# Designing an antibody against a DUF551 domain protein

The target is a DUF551 domain-containing protein from Rhodoblastus acidophilus.

Target sequence: MASEWIKLTDRDNGEPIFVNMANALTVQRGNKCSLIWLPTGVDDESTLEVVETPEQIFDLLKLSRAG

Starting antibody Fv, numbered sequentially along each chain: VH: EVQLVESGGGLVQPGGSLRLSCAASGFTLSKRRMHWVRQAPGKGLEWVASILATANLTYYADSVKGRFTISADTSKNTAYLQMNSLRAEDTAVYYCARHESSSGYRRRNMFAYWGQGTLVTVSS VL: DIQMTQSPSSLSASVGDRVTITCRASQDIYNRLAWYQQKPGKAPKLLIYSATSLQSGVPSRFSGSRSGTDFTLTISSLQPEDFATYYCQQSDVLSDAYTFGQGTKVEIK

The predicted pose of the binder on its target:
Amino acid sequence: MASEWIKLTDRDNGEPIFVNMANALTVQRGNKCSLIWLPTGVDDESTLEVVETPEQIFDLLKLSRAG
Amino acid sequence: EVQLVESGGGLVQPGGSLRLSCAASGFTLSKRRMHWVRQAPGKGLEWVASILATANLTYYADSVKGRFTISADTSKNTAYLQMNSLRAEDTAVYYCARHESSSGYRRRNMFAYWGQGTLVTVSS
Amino acid sequence: DIQMTQSPSSLSASVGDRVTITCRASQDIYNRLAWYQQKPGKAPKLLIYSATSLQSGVPSRFSGSRSGTDFTLTISSLQPEDFATYYCQQSDVLSDAYTFGQGTKVEIK
């Protein structure tokens, strides 16, 4: 089974963060970044801020699936 | 213990330049987003700039773009604000603040740690 | 751009009063709002983050609430040390703007 896990960059500290993109609801473009909406069941907002643009994220997904 | 200490404020003429420093202790500054926030006398708070040094990521308020430059020196654990082409409306107390983040998938964009502030007065 | 409208600009109240301060965002900012207290000559102090979460070390008389784009800071029983100016702050990661409300000065009668 192809992996939906990709390595992204945490926007607060620059450290790698591995995200299962099968859990992502939306990827929203920010200013030199992306906001990934994830389900939590807690509040009406559960987001991850990453340095990668939406295009970079989807390019990484293509590589992971081809892989 | 997390501490932030600003320095470098003073009196400067319009058109002049000044460099502010924010010396950090108790954490690695380059691995945290750091902010400058200013407050003109008798006025409210205004965000100025931010940096995440390890990701080479900087942002500026429109009011200072092209005139101010934020930077960091990891060997000194210090952030800087280089202010050029200063104007009277840049007169303010300048605070540095650390961006707080939560673990996991949640983000809490807030400033829990602030320095004491340094006064910049731009006057002829 | 997101506008934050804070009201009132000032208020006077007695010790023991319930005090309410409101910020309204011009568009949905979810829970991305913080409240700060600032006393003269001091740096701001974080009170509430994520609209409703009480910062460690802040007295429980402070609380935050959200209804859509309307955010409220409540002081349930005003104390003499609560004389200060209060600011809301939004953070819009999409534009990386950090907009503060205009402030509310709370004066003790």

Every structure and effect on binding described here comes from computation, not experiment.

## Loops facing target Arg11 to Asn13

Trial 1 changes heavy-chain arginine 32 to histidine and leucine 57 to arginine, plus light-chain arginine 32 to lysine and serine 95 to arginine. Computed against the starting design, the outcome is negative for binding. No reliable pose emerges, so explanations are guesses, but heavy-chain Leu57 originally rests against target Lys32, where arginine could meet repulsion.

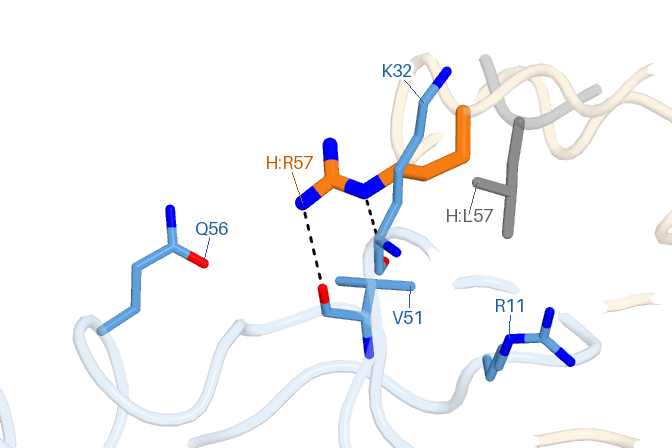
Heavy-chain leucine 57 to arginine near target Arg11, Lys32 and Val51, with the old side chain gray, the new orange and target residues blue. Here and below, any dashes link polar atoms that lie close in one sampled model; the text goes by what most predictions agree on, which may be fewer bonds.

Trial 2 changes heavy-chain glycine 104 to proline and tyrosine 105 to phenylalanine, plus light-chain valine 93 to proline and aspartate 96 to glycine. Predicted affinity is higher, making this the running best. Heavy-chain Pro104 gains packing on target Ile17, while light-chain Pro93 keeps valine's contacts with target Leu35 and Glu49. The prolines may stiffen their loops, offsetting the lost salt bridge from light-chain Asp96 to target Arg11.

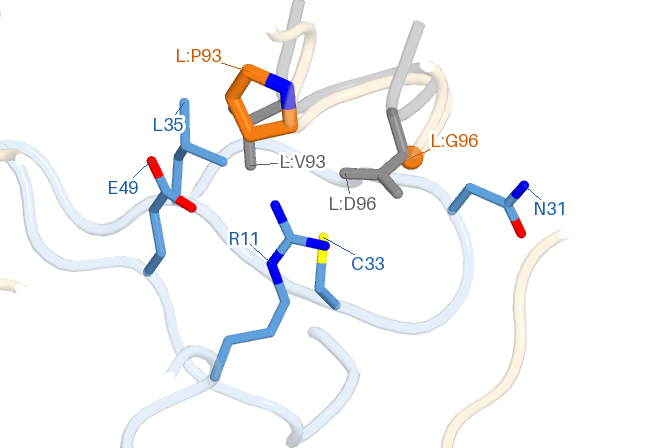
Light-chain valine 93 to proline and aspartate 96 to glycine, near target Arg11, Leu35 and Glu49.

Trial 3 changes heavy-chain lysine 31 to asparagine, arginine 32 to tyrosine, threonine 54 to asparagine and alanine 55 to valine. Modelled binding is stronger than in the running best, and all four carry forward. Heavy-chain Asn54 hydrogen-bonds to the backbone of target Asn13, which threonine only grazed in the preceding design. Heavy-chain Ser101 also bonds to that residue, so polar pairing there may help.

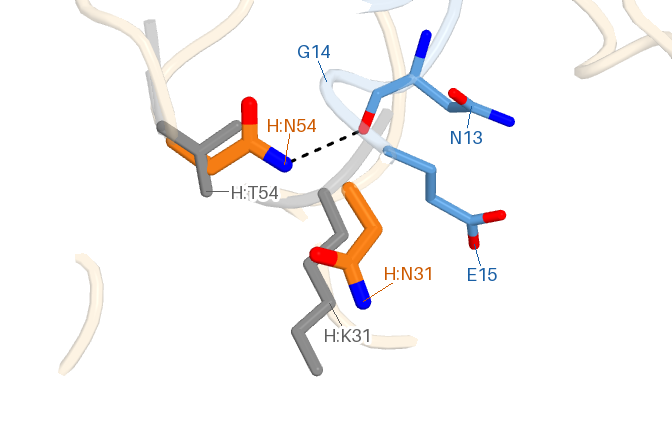
Heavy-chain threonine 54 to asparagine and lysine 31 to asparagine, near target Asn13, Gly14 and Glu15.

## The third loops and their neighbours

Trial 4 changes heavy-chain serine 102 to aspartate, phenylalanine 105 to glycine and asparagine 109 to alanine, plus light-chain aspartate 92 to leucine. The complex is predicted to form less readily. Glycine gives up phenylalanine's packing on target Leu48, and heavy-chain Ser101 loses its bond to target Asn13. The new aspartate may also sit poorly near target Asp10.

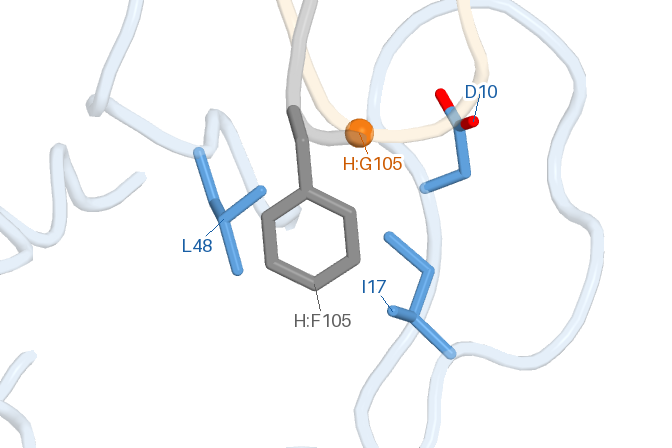
Heavy-chain phenylalanine 105 to glycine near target Ile17 and Leu48, with the old binder laid onto the new pose.

Trial 5 changes heavy-chain leucine 52 to serine, plus light-chain arginine 32 to leucine, proline 93 to threonine and leucine 94 to glutamine. These mutations are expected to lower affinity. Light-chain Arg32's salt bridges to target Asp44 and Glu49 disappear, as does Pro93's packing on target Leu35. New hydrogen bonds from the serine and glutamine to the target backbone apparently cannot compensate.

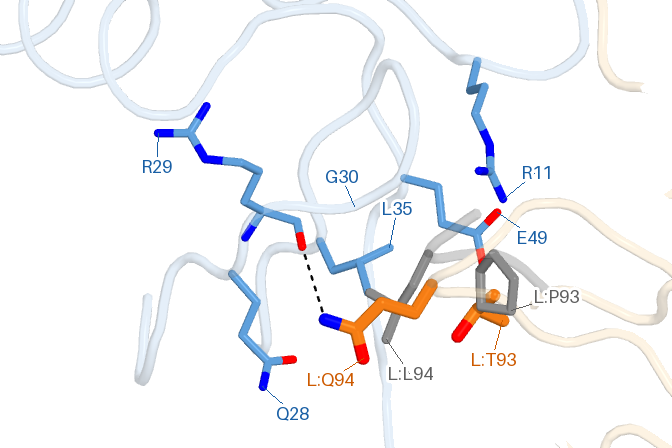
Light-chain leucine 94 to glutamine and proline 93 to threonine, near target Gln28, Arg29, Leu35 and Glu49.

Trial 6 changes heavy-chain arginine 33 to glutamine and asparagine 109 to histidine, plus light-chain aspartate 92 to serine and alanine 97 to serine. The model says this likely enhances binding, giving a new running best. Heavy-chain Arg33 formed a salt bridge with target Asp12 but sat close to the positive target Arg11. Neutral glutamine plausibly relieves that repulsion, and it bonds to the backbone of both. Heavy-chain His109 adds a hydrogen bond to target Glu49, while neither serine makes steady contact.

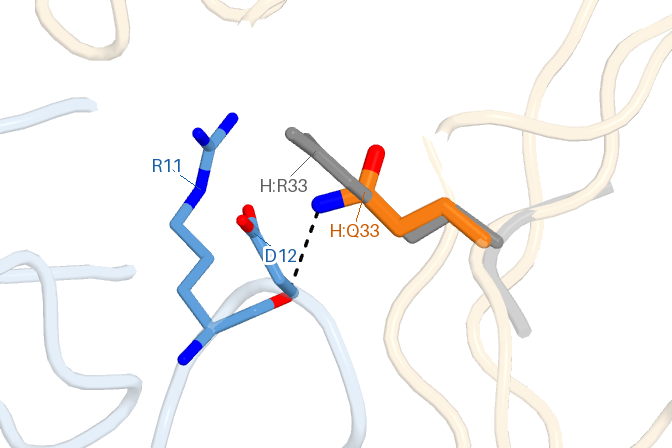
Heavy-chain arginine 33 to glutamine beside target Arg11 and Asp12.

## Around target Asp12 and Glu49

Trial 7 changes heavy-chain asparagine 31 to histidine, leucine 52 to tyrosine and asparagine 54 to serine, plus light-chain asparagine 31 to glycine. Computed against the running best, the result is negative for binding. Leucine lay across target Arg11, Asp12 and Asn13, whereas tyrosine engages only Arg11. Its bulk may disturb neighbours, since heavy-chain Gln33 and Tyr59 both lose contacts with that arginine.

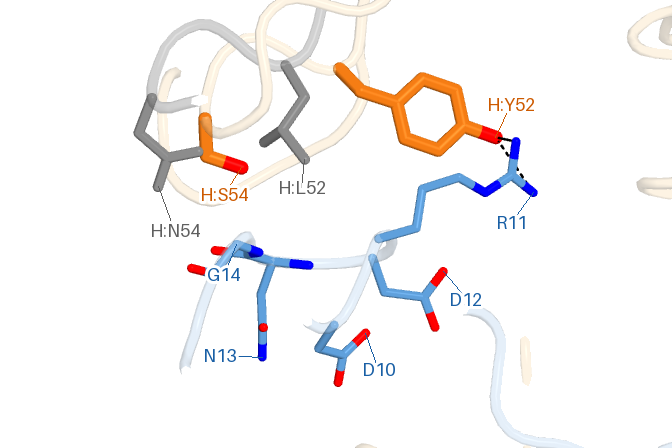
Heavy-chain leucine 52 to tyrosine and asparagine 54 to serine, along target Asp10 to Gly14.

Trial 8 changes heavy-chain serine 101 to threonine and proline 104 to asparagine, plus light-chain tyrosine 30 to leucine and proline 93 to serine. Affinity is seemingly lower in the prediction. The new serine hydrogen-bonds to target Glu49, but removing the prolines costs packing on target Ile17 and Leu35. Bonds from the old serine and tyrosine to target Asn13 and Gln28 also vanish.

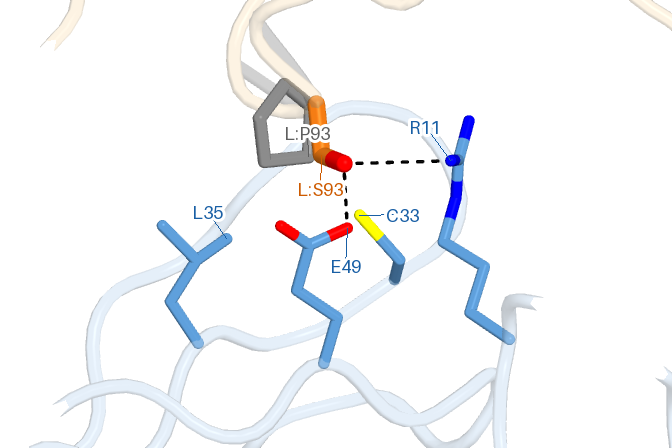
Light-chain proline 93 to serine near target Arg11, Leu35 and Glu49.

Trial 9 changes heavy-chain asparagine 54 to serine, serine 102 to asparagine, arginine 107 to histidine and histidine 109 to lysine. Modelled binding is about as strong as in the running best, which stays. Heavy-chain Arg107's salt bridges to target Asp10 and Asp12 go, but Lys109 pairs with target Asp12 and Glu49, despite approaching target Arg11. This acidic patch may accept a positive charge from either position.

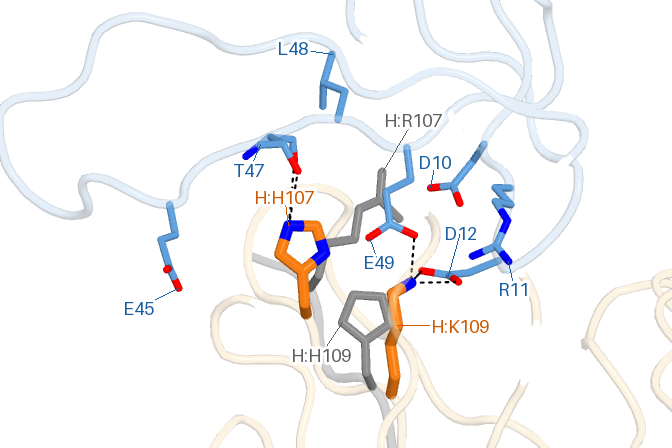
Heavy-chain arginine 107 to histidine and histidine 109 to lysine, near target Asp10, Arg11, Asp12 and Glu49.

## Along target Gln28 to Trp37

Trial 10 changes heavy-chain leucine 52 to alanine, plus light-chain tyrosine 30 to methionine, leucine 94 to tryptophan and serine 95 to arginine. The modelled complex forms far less readily. Alanine seems too short to cover target Arg11 to Asn13. Methionine and tryptophan keep packing on target Trp37 and Leu35, respectively, but both lose hold of target Gln28.

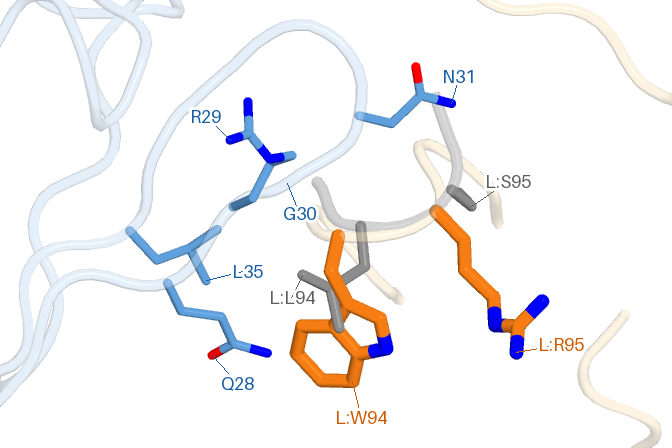
Light-chain leucine 94 to tryptophan and serine 95 to arginine, near target Gln28, Asn31 and Leu35.

Trial 11 changes heavy-chain leucine 57 to isoleucine and tyrosine 59 to phenylalanine, plus light-chain tyrosine 30 to arginine and proline 93 to glycine. Affinity is expected to fall sharply. Lacking a hydroxyl, phenylalanine drops tyrosine's hydrogen bonds to target Arg11 and Asn31. The other three replacements give up packing on target Lys32, Trp37 and Leu35, so the damage is probably shared.

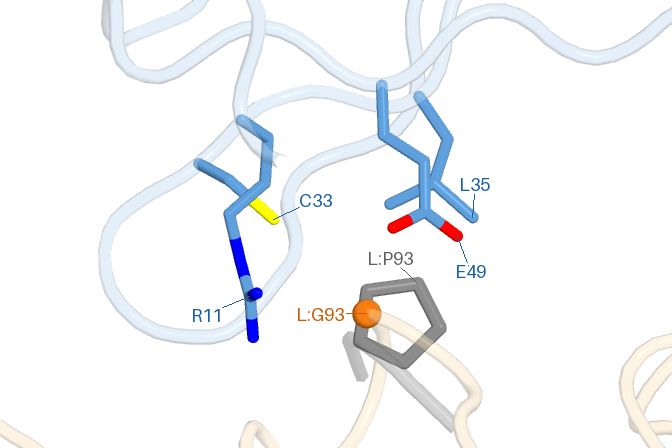
Light-chain proline 93 to glycine near target Arg11, Leu35 and Glu49.

Trial 12 changes heavy-chain leucine 52 to phenylalanine and serine 102 to aspartate, plus light-chain leucine 94 to glutamate and tyrosine 98 to phenylalanine. According to the model, this likely diminishes binding greatly. Heavy-chain Phe52 extends its packing to target Gly14, but Ser102's bonds to target Asp12 are gone, and aspartate could repel that residue. The light chain loses Tyr98's bond to target Arg11 and Leu94's packing on target Leu35.

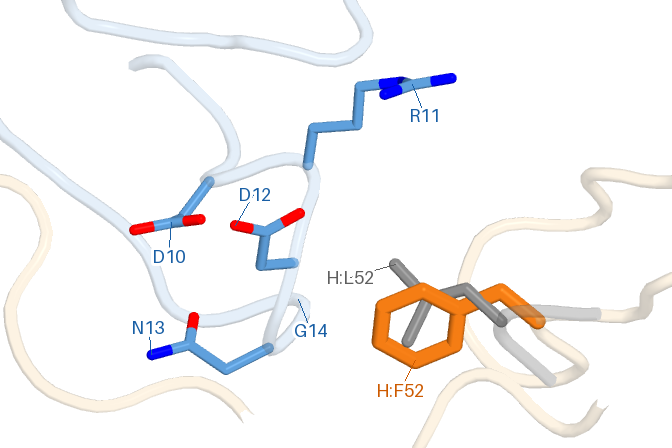
Heavy-chain leucine 52 to phenylalanine along target Asp10 to Gly14.

## Between target Arg11 and Leu35

Trial 13 changes heavy-chain leucine 57 to histidine, plus light-chain tyrosine 30 to tryptophan, proline 93 to serine and tyrosine 98 to leucine. The computed outcome is strongly negative for binding. Histidine adds a bond to the backbone of target Lys32, but serine abandons proline's packing on target Leu35 and Glu49. Losing the tyrosines' bonds to target Gln28 and Arg11 may compound this.

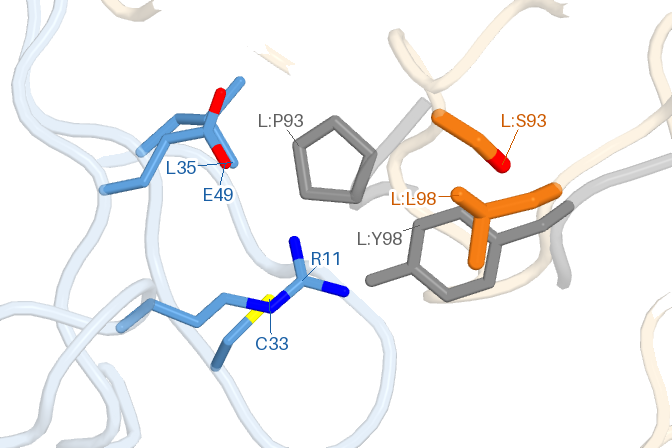
Light-chain proline 93 to serine and tyrosine 98 to leucine, near target Arg11, Leu35 and Glu49.

Trial 14 changes heavy-chain tyrosine 59 to glutamine and histidine 109 to tyrosine, plus light-chain proline 93 to methionine and leucine 94 to threonine. Predicted affinity is much lower. Glutamine still hydrogen-bonds to target Arg11 and Asn31 but loses the ring's packing, suggesting that polar bonds alone are insufficient. Neither light-chain replacement packs on target Leu35.

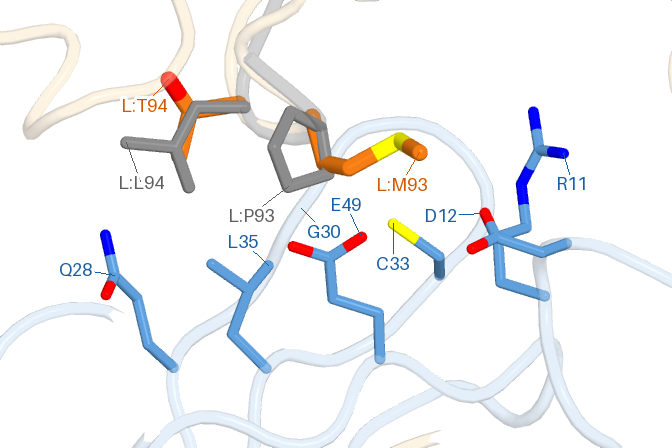
Light-chain proline 93 to methionine and leucine 94 to threonine, near target Arg11, Gln28, Cys33 and Leu35.

Trial 15 changes light-chain tyrosine 30 to tryptophan, asparagine 31 to histidine, proline 93 to tyrosine and leucine 94 to isoleucine. Modelled binding is weaker than in the running best. Isoleucine preserves leucine's packing, and the new tyrosine reaches target Arg11, Asp12 and Cys33. These gains do not explain the result, though crowding might: heavy-chain Leu52 loses its packing on target Arg11.

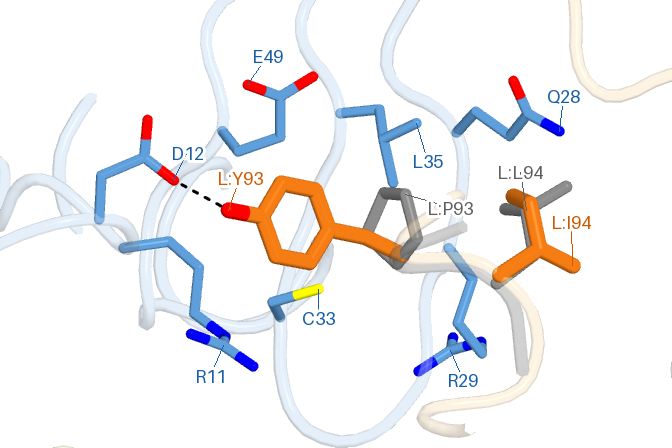
Light-chain proline 93 to tyrosine and leucine 94 to isoleucine, near target Arg11, Asp12, Gln28 and Leu35.

## The face around target Asn31

Trial 16 changes heavy-chain asparagine 54 to leucine, tyrosine 59 to phenylalanine and serine 101 to asparagine, plus light-chain tyrosine 30 to phenylalanine. The complex is predicted to form less readily. Both phenylalanines keep the packing but shed hydrogen bonds, to target Arg11 and Asn31 from the heavy chain and Gln28 from the light. Bonds to target Asn13 also go, suggesting that packing needs polar support.

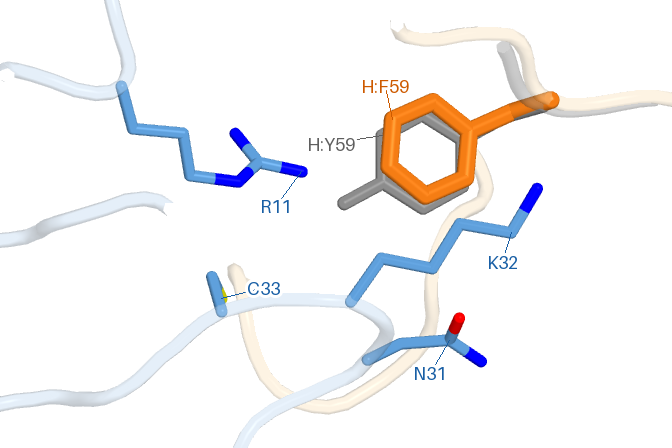
Heavy-chain tyrosine 59 to phenylalanine near target Arg11, Asn31 and Lys32.

Trial 17 changes heavy-chain tyrosine 59 to glycine and proline 104 to valine, plus light-chain tyrosine 30 to aspartate and leucine 94 to glutamine. These mutations are expected to lower affinity substantially. The first three replacements make no steady contact, and glutamine only brushes target Gln28 and Leu35. Heavy-chain Arg107 also loses its salt bridges, suggesting wider disruption.

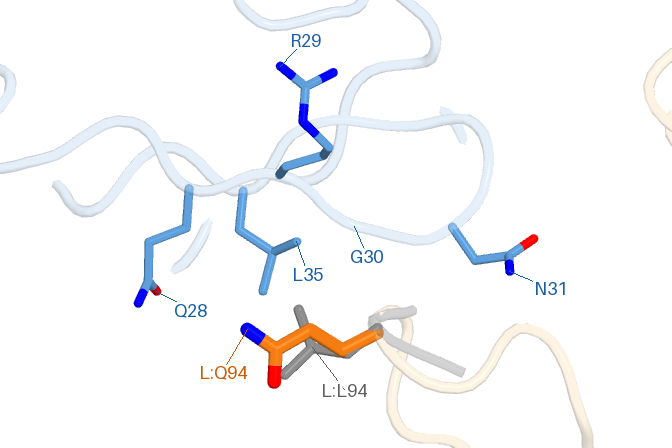
Light-chain leucine 94 to glutamine near target Gln28, Asn31 and Leu35.

Trial 18 changes heavy-chain serine 30 to arginine, tyrosine 32 to leucine and tyrosine 59 to leucine, plus light-chain arginine 32 to phenylalanine. The model says binding likely suffers badly. Heavy-chain Leu59 merely skims target Arg11, Asn31 and Lys32, and light-chain Phe32 cannot pair with target Glu49 as arginine did. A new salt bridge from heavy-chain Arg30 to target Glu15 appears insufficient.

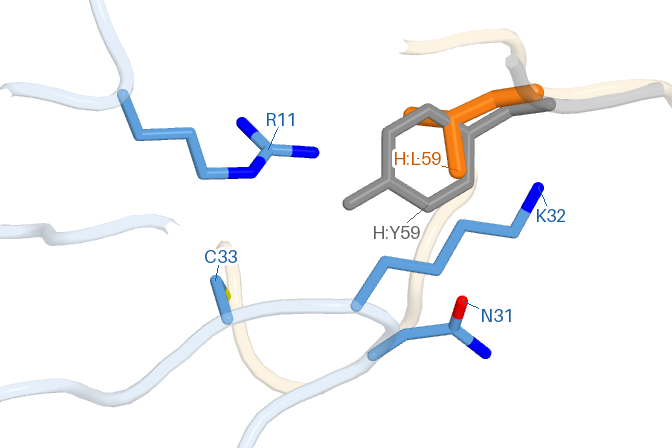
Heavy-chain tyrosine 59 to leucine near target Arg11, Asn31 and Lys32.

## The whole interface

The overall best comes from trial 6 and carries the mutations of trials 2, 3 and 6. Its interface is confidently modelled, and its predicted binding is far better than the starting design's.

Its sequence: VH: EVQLVESGGGLVQPGGSLRLSCAASGFTLSNYQMHWVRQAPGKGLEWVASILANVNLTYYADSVKGRFTISADTSKNTAYLQMNSLRAEDTAVYYCARHESSSPFRRRHMFAYWGQGTLVTVSS VL: DIQMTQSPSSLSASVGDRVTITCRASQDIYNRLAWYQQKPGKAPKLLIYSATSLQSGVPSRFSGSRSGTDFTLTISSLQPEDFATYYCQQSSPLSGSYTFGQGTKVEIK

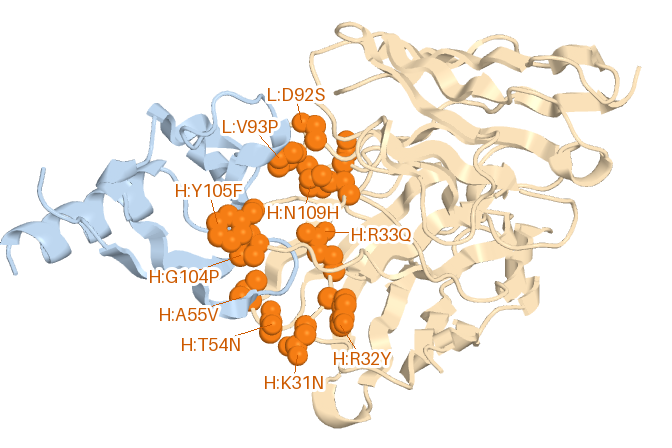
The final complex, with the target pale blue, the binder pale orange and side chains that differ from the start as orange spheres.

Because mutations came in groups, each position's role is an inference. Around target Arg11 to Asn13, the predictions favor neutral hydrogen-bonding partners (heavy-chain Gln33, Asn54, Ser101 and Ser102, and light-chain Tyr98) alongside a medium hydrophobic side chain, heavy-chain Leu52. Target Asp10, Asp12 and Glu49 suit positive or hydrogen-donating partners: heavy-chain Arg107 and His109, and light-chain Arg32.

The predictions also favor tyrosine at heavy-chain 59, against target Arg11, Asn31 and Lys32, and at light-chain 30, against target Gln28 and Trp37, where ring and hydroxyl both appear useful. Compact nonpolar residues supply further packing: light-chain Pro93 and Leu94 on target Leu35, and heavy-chain Pro104 on target Ile17.

They argue against stripping the hydroxyl from the contacting tyrosines, resizing heavy-chain Leu52, putting an acid at heavy-chain 102, or trading the snug packing of light-chain Pro93 and Leu94 for polar or bulky side chains.